Substitutions in a minibinder against a sigma-70 region 4 domain-containing protein

Target, an RNA polymerase sigma-70 region 4 domain-containing protein from an Oscillospiraceae bacterium: MDFLEILTSAREAEHEVAAELEQVERLHRIMKNTGHSLAYAQALAENLAKFERELNDGVDRAVDAKREALKILSALSGDERAVLYQYFILAKEWRKIADEMFISERQIFNIRKKALARLDRHYNSAKAS

Starting binder, 63 residues: MTPKEKLRQATKDFREALQGVFDADDLDKSGDITEAEKIGVLKKFDAAMSVYIKAFRDVKESQ

A model of the two together, with the target as the first chain:
């Protein structure tokens, strides 16, 4: 699996887990807002039992994917590592990363290009034979 | 306890609370449960869910 597939897989796994956790949190808020009837709790519990199993399986995959992605990112430092870490490991959107770093989206795009080019040279150097 | 160990315990407690809700619902259909018992089951379920959500977030943030 090439380095970009590894990085993308980590981000996708994090999005999957975040979406599933959001469903559990939404069901929890519904339960708290609509009162505490046992019949209503039973209906929620059936959905939550499904999501609990999916979440626990998903978190193990996400932890493994992040570990592999962090190995890839260890070849970078400075802003290049910081930008790709926030995008691939923390699953942030590019605009949010730019906002938090107080730089433009154009500057984020340039840092991203340099970072990916550096990873390509580092992990795909064998093709230069 | 590590974040993963906390999640494992929270998962066990959440599964027990889920089963508690299913068991209490069955008793309620036959009239074999008091209001105090229902309240206790619902409190345990809410607490276990809150602890599970927090433990899950802690695992995600520990990476």
């Amino acid at each position: 699996m090439d380095f970009l597939e590894i990085l993308t897989s980590a981000r996708e796994a994090e999005h999957e887990v975040a979406a599933e956790l959001e469903q559990v949190e939404r069901l929890h808020r519904i339960m708290k807002n609509t009162g505490h009837s046992l019949a209503y709790a039973q209906a929620l519990a059936e959905n939550l039992a499904k999501f609990e199993r999916e979440l626990n399986d998903g978190v193990d995959r996400a932890v493994d994917a992040k570990r592999e992605a962090l190995k890839i990112l260890s070849a970078l430092s400075g802003d290049e590592r910081a930008v790709l870490y926030q995008y691939f490991i923390l699953a942030k959107e590019w605009r949010k990363i730019a906002d938090e770093m107080f730089i433009s989206e154009r500057q984020i795009f340039n840092i991203r290009k340099k970072a990916l080019a550096r990873l390509d040279r580092h992990y795909n150097s064998a093709k230069a034979s | 306890m590590t974040p993963k160990e906390k999640l494992r315990q929270a998962t066990k407690d959440f599964r027990e609370a889920l089963q508690g809700v299913f068991d209490a619902d069955d008793l309620d259909k036959s009239g074999d449960i008091t209001e105090a018992e229902k309240i206790g089951v619902l409190k345990k379920f809410d607490a276990a869910m809150s602890v599970y959500i927090k433990a899950f977030r802690d695992v995600k943030e520990s990476q």

The site was a mostly helical surface running from target Glu14 to Lys66. The binder's first helix lay along target Leu38 to Asp60, while its second reached Val17, Leu21, His28, Met31, Leu48 and Leu55. Salt bridges to target Glu14, Glu25, Glu52 and Asp60 accompanied these largely nonpolar contacts. Every structure and binding outcome here was computed, and none was measured. Each variant was made from, and compared with, the parent sequence, meaning the highest-ranked design up to that point.

1. Phe56Val, in the second helix, greatly improved predicted binding. The phenylalanine had touched target Val17, Leu21, Leu55 and Val59, whereas valine kept only Leu21 and Leu55. Binder Val59 now met target Val59, and the backbone of binder Lys60 hydrogen-bonded to target Lys66, although binder Gln63 lost a hydrogen bond to that lysine. The smaller side chain may have let the helix end settle against the target. This variant became the parent sequence.

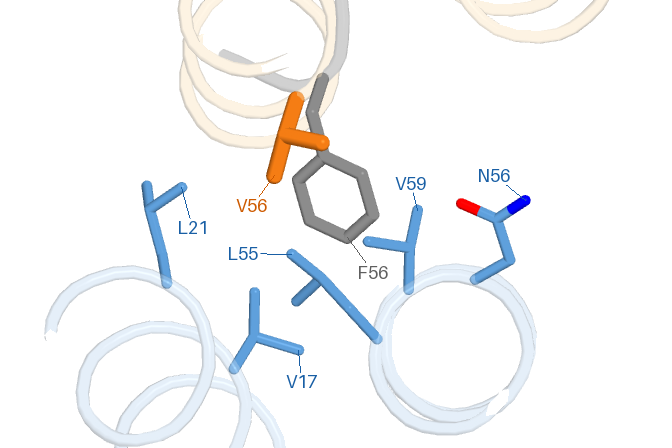
Phe56Val near target Val17, Leu21, Leu55 and Val59, with the old side chain gray, the new one orange and target residues blue. These views use one predicted model apiece and draw its polar contacts as dashes; the text counts only contacts that most of the models share.

2. Phe14Arg with Gln63Glu ranked far lower and was dropped. In the first helix, arginine formed a salt bridge with target Glu52 but gave up the phenylalanine's contact with Leu48. At the binder's C-terminus, glutamate only grazed target Lys66 and Tyr85, where glutamine had made a close contact and a backbone hydrogen bond, respectively. Either substitution could have been responsible.

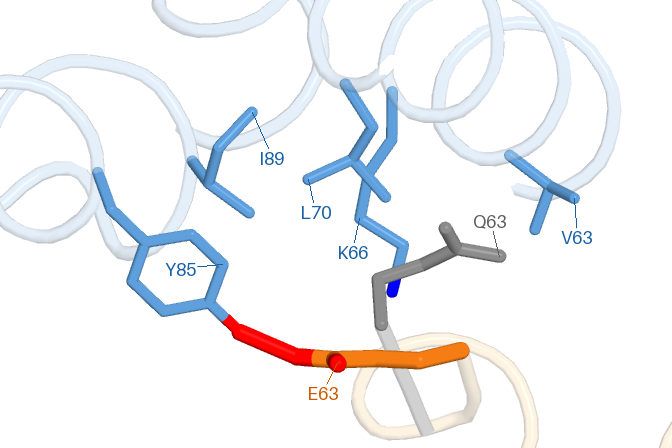
Gln63Glu with target Val63, Lys66 and Tyr85.

3. Lys38Pro with Leu42Gln was computed to be strongly unfavorable and was not kept. These second-helix residues had both rested against target Leu38, with the leucine also reaching His36, and neither replacement held a lasting contact. Proline may have disturbed the helix, and glutamine may have suited the nonpolar patch poorly, but their effects were not separated.

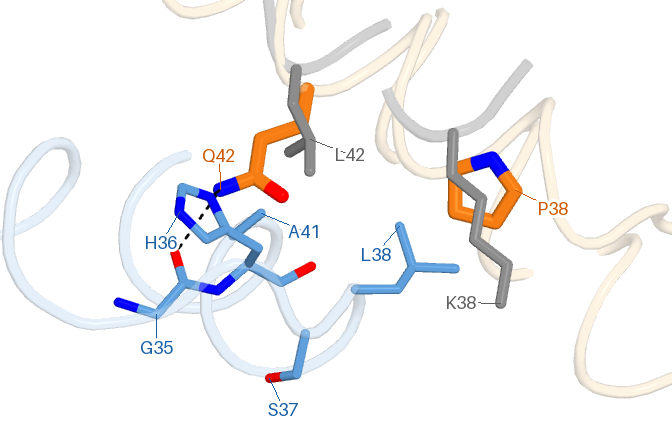
Lys38Pro and Leu42Gln near target His36 and Leu38.

4. Arg15Ala sharply reduced predicted binding, so arginine stayed. It had lain against target Glu52 and formed a salt bridge with it, while alanine made no persistent contact. Binder Thr11 also lost touch with Glu52, and binder Phe14 with target Leu48, suggesting that this stretch of the first helix had loosened.

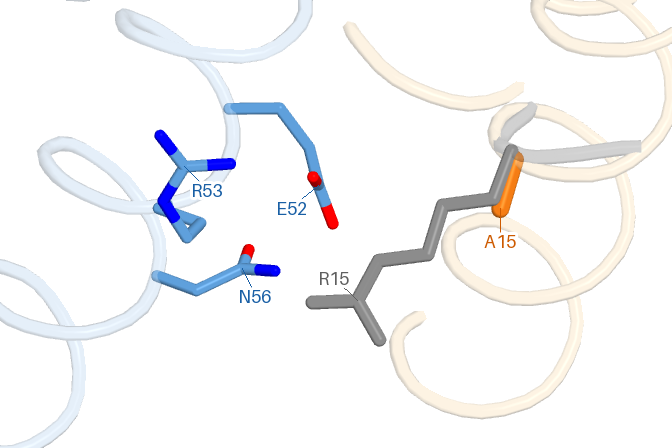
Arg15Ala with target Glu52, Arg53 and Asn56.

5. Thr11Asn ranked lower than the parent sequence and was set aside. Asparagine preserved the hydrogen bond to target Asn56 but lost threonine's contact with Glu52. The compact, branched shape of threonine probably fitted better between these target residues.

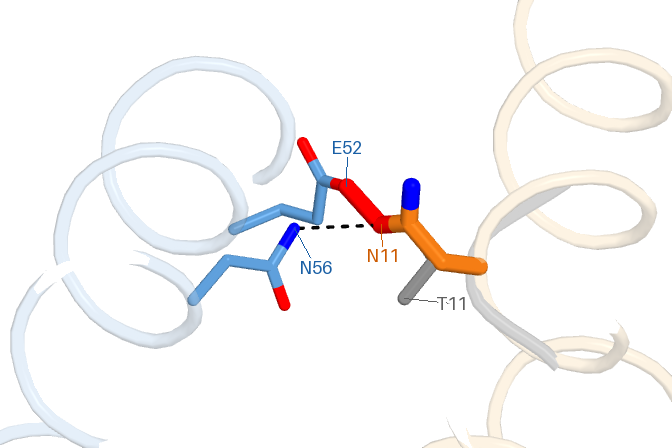
Thr11Asn beside target Glu52 and Asn56.

6. Lys60Met, near the end of the second helix, was computed to be favorable. Methionine gave up the salt bridge to target Glu14 and the contact with Leu21. It still touched Glu14 and Val17, added target Val59 and Ala62, and kept the backbone hydrogen bond to Lys66. A flexible, uncharged side chain apparently suited this largely nonpolar recess better than a charged one. The substitution was carried forward.

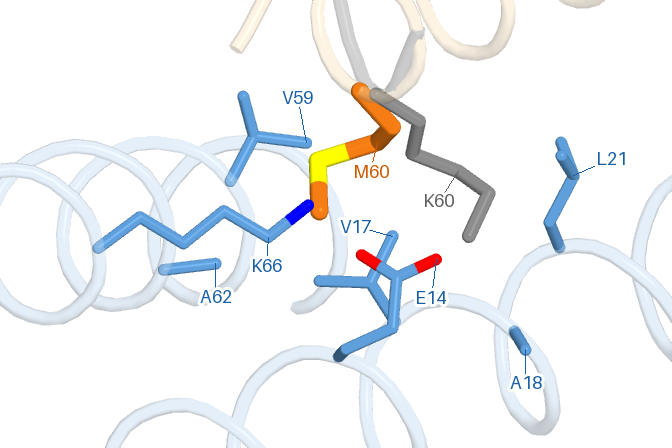
Lys60Met among target Glu14, Val17, Leu21, Val59, Ala62 and Lys66.

7. Phe14Asn with Asp28Asn reduced predicted binding and was discarded. Asn14 hydrogen-bonded to target Glu52 but did not reach Leu48, and Asn28 lost the aspartate's contact with target Leu38. Binder Val21 also drew away from target Ala41 and Ala45. As in variant 2, a polar residue at binder position 14 accompanied a loss, though again alongside another substitution.

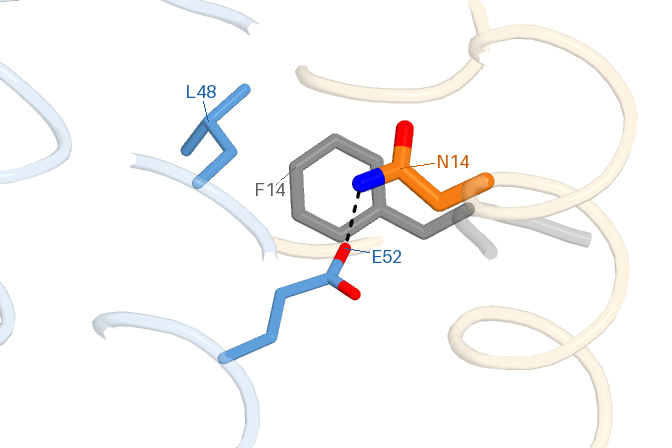
Phe14Asn with target Leu48 and Glu52.

8. Phe14Leu with Asp46Glu ranked higher and became the parent sequence. Leucine maintained the contacts with target Leu48 and Glu52. In the second helix, the longer glutamate kept the aspartate's hydrogen bond to target His28 and its contact with Met31, adding a backbone hydrogen bond and closer contact with His28 and reaching Lys32. Binder Leu18, Leu42 and Phe45 gained target Leu48, Met31 and Leu44, respectively, while binder Arg15 lay less closely against Glu52. The fit may have tightened overall, but neither substitution could be credited alone.

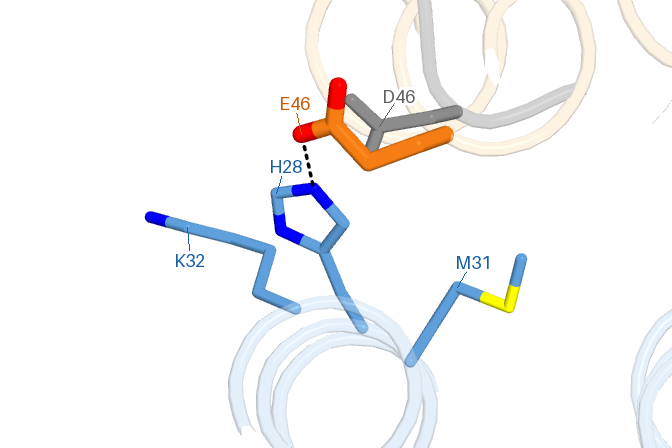
Asp46Glu with target His28, Met31 and Lys32.

9. Leu42Trp with Glu46Met was computed to be unfavorable, and the parent sequence was retained. Tryptophan extended beyond target Met31 to Gly35, His36 and Ala41. Methionine kept most of the glutamate's contacts but lost its side-chain hydrogen bond to His28. Binder Val21, Phe45 and Met49 parted from target Ala45, Leu44 and Leu27, respectively, so the bulky ring may have displaced its neighbors, although it was not tested alone.

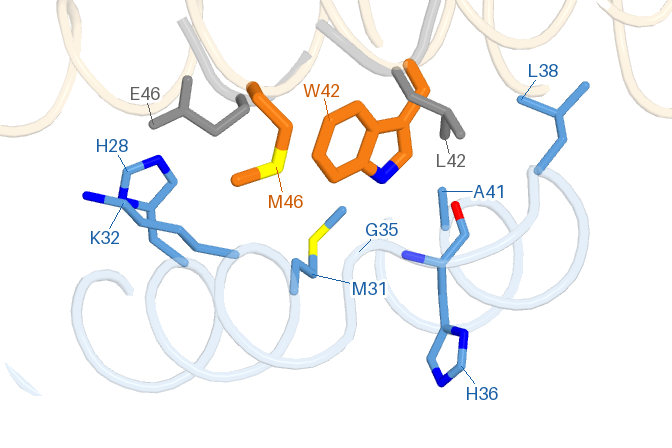
Leu42Trp and Glu46Met near target His28, Met31, Lys32, His36 and Ala41.

10. Lys38Arg left predicted binding essentially unchanged and was not adopted. The lysine by now only brushed target Leu38, whereas arginine lay against it and hydrogen-bonded to the backbone of His36. Such contacts at the edge of the site may have been too exposed to add much.

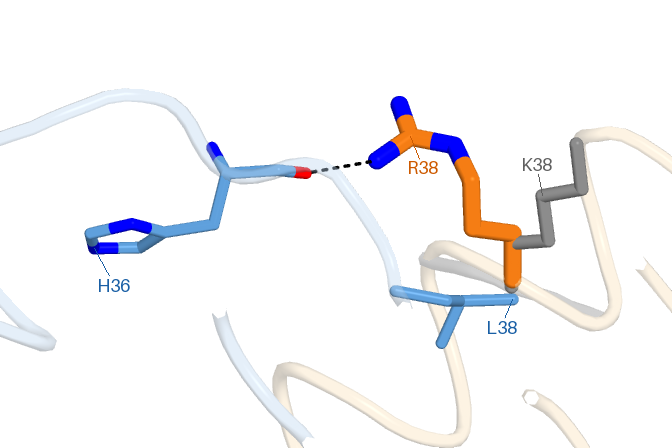
Lys38Arg beside target His36 and Leu38.

11. Met60Tyr ranked lower, and methionine stayed. Tyrosine hydrogen-bonded to target Glu14, kept Val17 and Ala62 and lay against Lys66, but it lost target Val59. Both lysine and tyrosine had thus made a polar link to Glu14 without touching Val59, which suggested that reaching the valine mattered more.

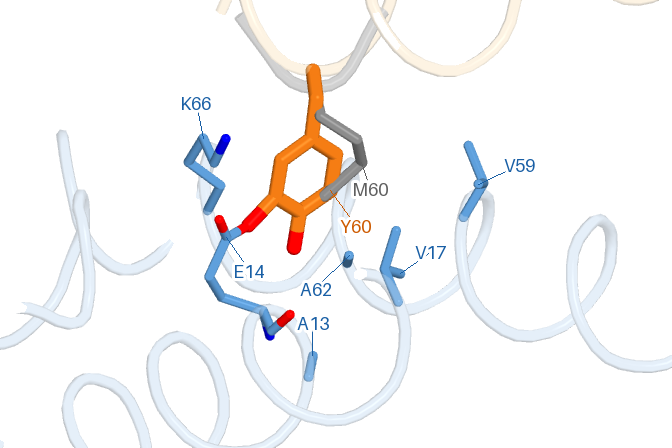
Met60Tyr among target Glu14, Val17, Val59, Ala62 and Lys66.

12. With Glu46Lys, predicted binding was about the same, and glutamate was kept. Lysine touched only target Met31, losing the hydrogen bonds to His28 and the contact with Lys32. The contacts did not explain why a charge reversal was tolerated, but the result argued against those hydrogen bonds being essential.

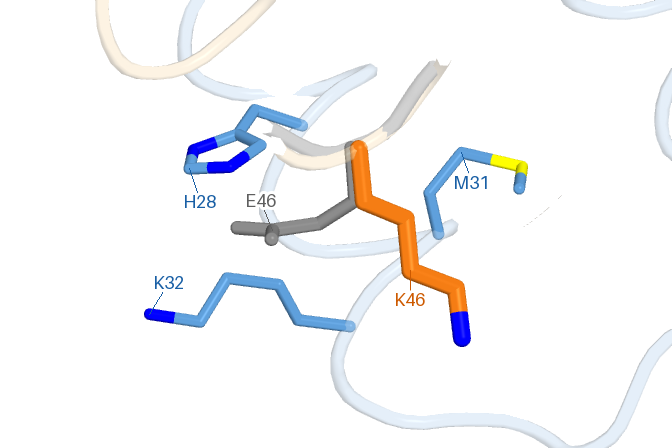
Glu46Lys with target His28, Met31 and Lys32.

13. Leu7Lys with Asp28Glu, both in the first helix, ranked level with the parent sequence and was not carried forward. Leucine had only skimmed target Asn56 and Val59, while lysine hydrogen-bonded to the former and rested on the latter. Glu28 touched target Leu38 as aspartate had. Any gain may have been offset as binder Phe45 and Met60 lost target Leu44 and Glu14, respectively.

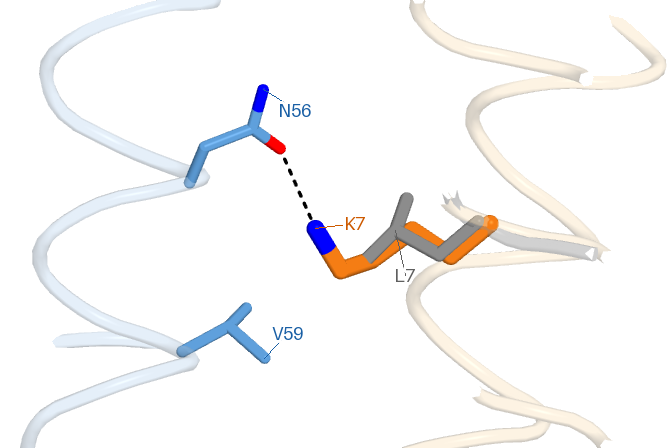
Leu7Lys near target Asn56 and Val59.

14. Ile33Leu, in the loop between the binder's helices, was computed to be neutral, so isoleucine remained. Both side chains made only glancing contact with target Leu38, consistent with a minor role at the interface.

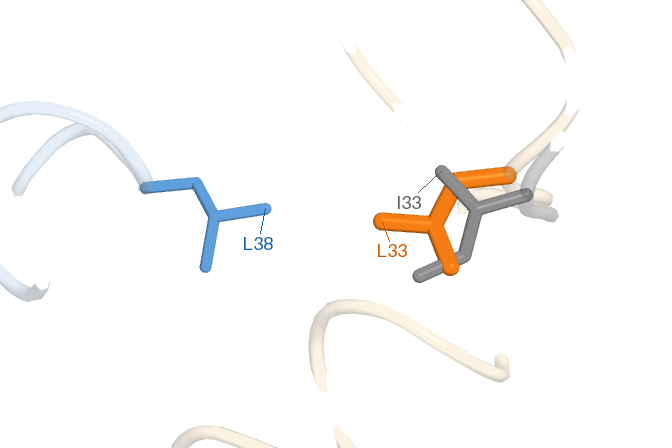
Ile33Leu near target Leu38.

15. Leu18Met with Gln63Leu made no appreciable difference to predicted binding and was not kept. Methionine covered target Ala45, Leu48 and Ala49 just as leucine had. Leu63 preserved the contacts with target Val63 and Lys66 and the backbone hydrogen bond to Tyr85, so the glutamine's amide appeared dispensable.

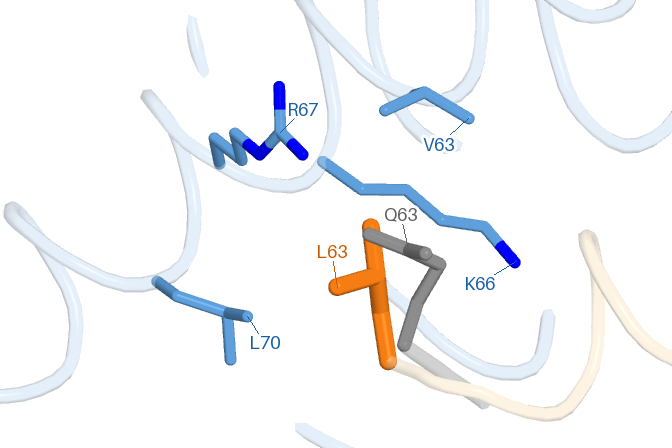
Gln63Leu with target Val63, Lys66 and Leu70.

16. Tyr52Ile, in the second helix, reduced predicted binding and was dropped. Tyrosine had lain against target Glu52, Leu55 and Asn56, hydrogen-bonding to Asn56 and to the Glu52 backbone. Isoleucine scarcely reached Glu52 or Asn56, probably because it was too short, and it had no hydroxyl to offer.

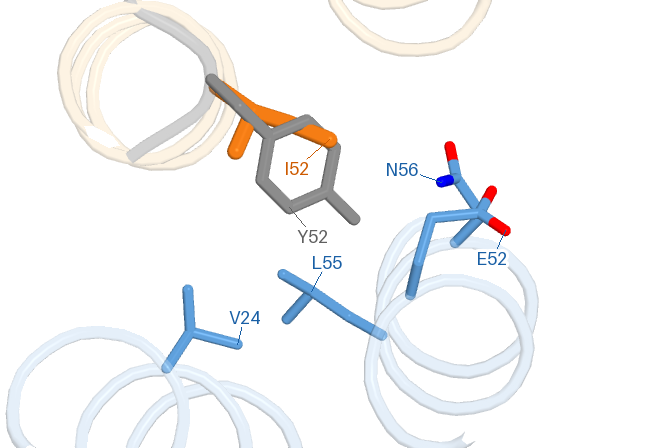
Tyr52Ile with target Glu52, Leu55 and Asn56.

17. Arg15Asn ranked about equal to the parent sequence and was not adopted. Arginine had formed a salt bridge with target Glu52 but also sat near the like charge of Arg53, and asparagine only grazed Glu52. Losing attraction and repulsion together may have balanced out. The costly alanine substitution had been made in an earlier parent sequence, where arginine lay more closely against Glu52, so either that setting or the choice of replacement could account for the contrast.

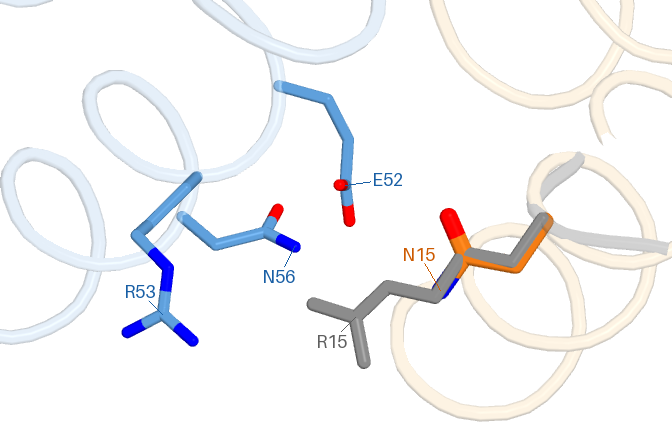
Arg15Asn with target Glu52, Arg53 and Asn56.

The best design overall was variant 8, which combined Phe14Leu, Asp46Glu, Phe56Val and Lys60Met. It ranked far higher than the starting binder, and its interface was predicted with confidence.

Final binder: MTPKEKLRQATKDLREALQGVFDADDLDKSGDITEAEKIGVLKKFEAAMSVYIKAVRDVMESQ

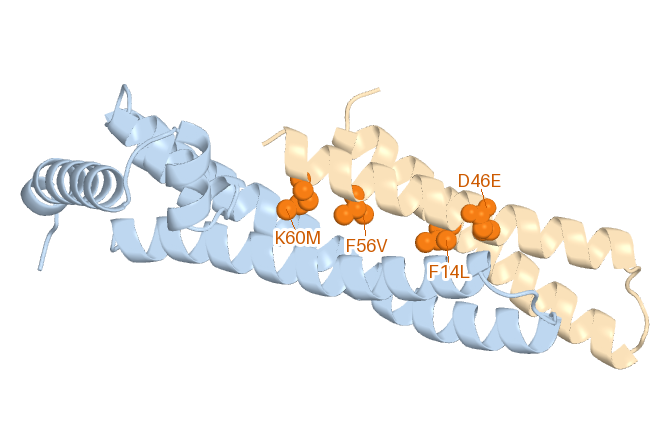
The whole final complex, with the target pale blue, the binder pale orange and side chains that differ from the start as orange spheres.

Against this target, the predictions favored well-fitted nonpolar side chains over additional polar links. The clearest preferences were valine over phenylalanine at binder position 56, facing target Leu21 and Leu55, and methionine over lysine or tyrosine at 60, between target Val17, Val59 and Ala62. Around target Glu52 and Asn56, they favored binder Thr11 and the long, hydrogen-bonding Tyr52. Paired substitutions pointed less firmly to a nonpolar residue at binder position 14, covering target Leu48, and to leucine at 42, beside Met31. Binder Phe45, Met49 and Ile53 completed the nonpolar core, and Lys4 and Arg57 made salt bridges with target Asp60 and Glu25, but none of these was varied. Binder positions 7, 18, 28, 33, 38, 46 and 63 each tolerated a replacement. The predictions argued against alanine at 15 and, with the uncertainty of paired substitutions, against proline at 38, glutamine or tryptophan at 42, and glutamate at 63.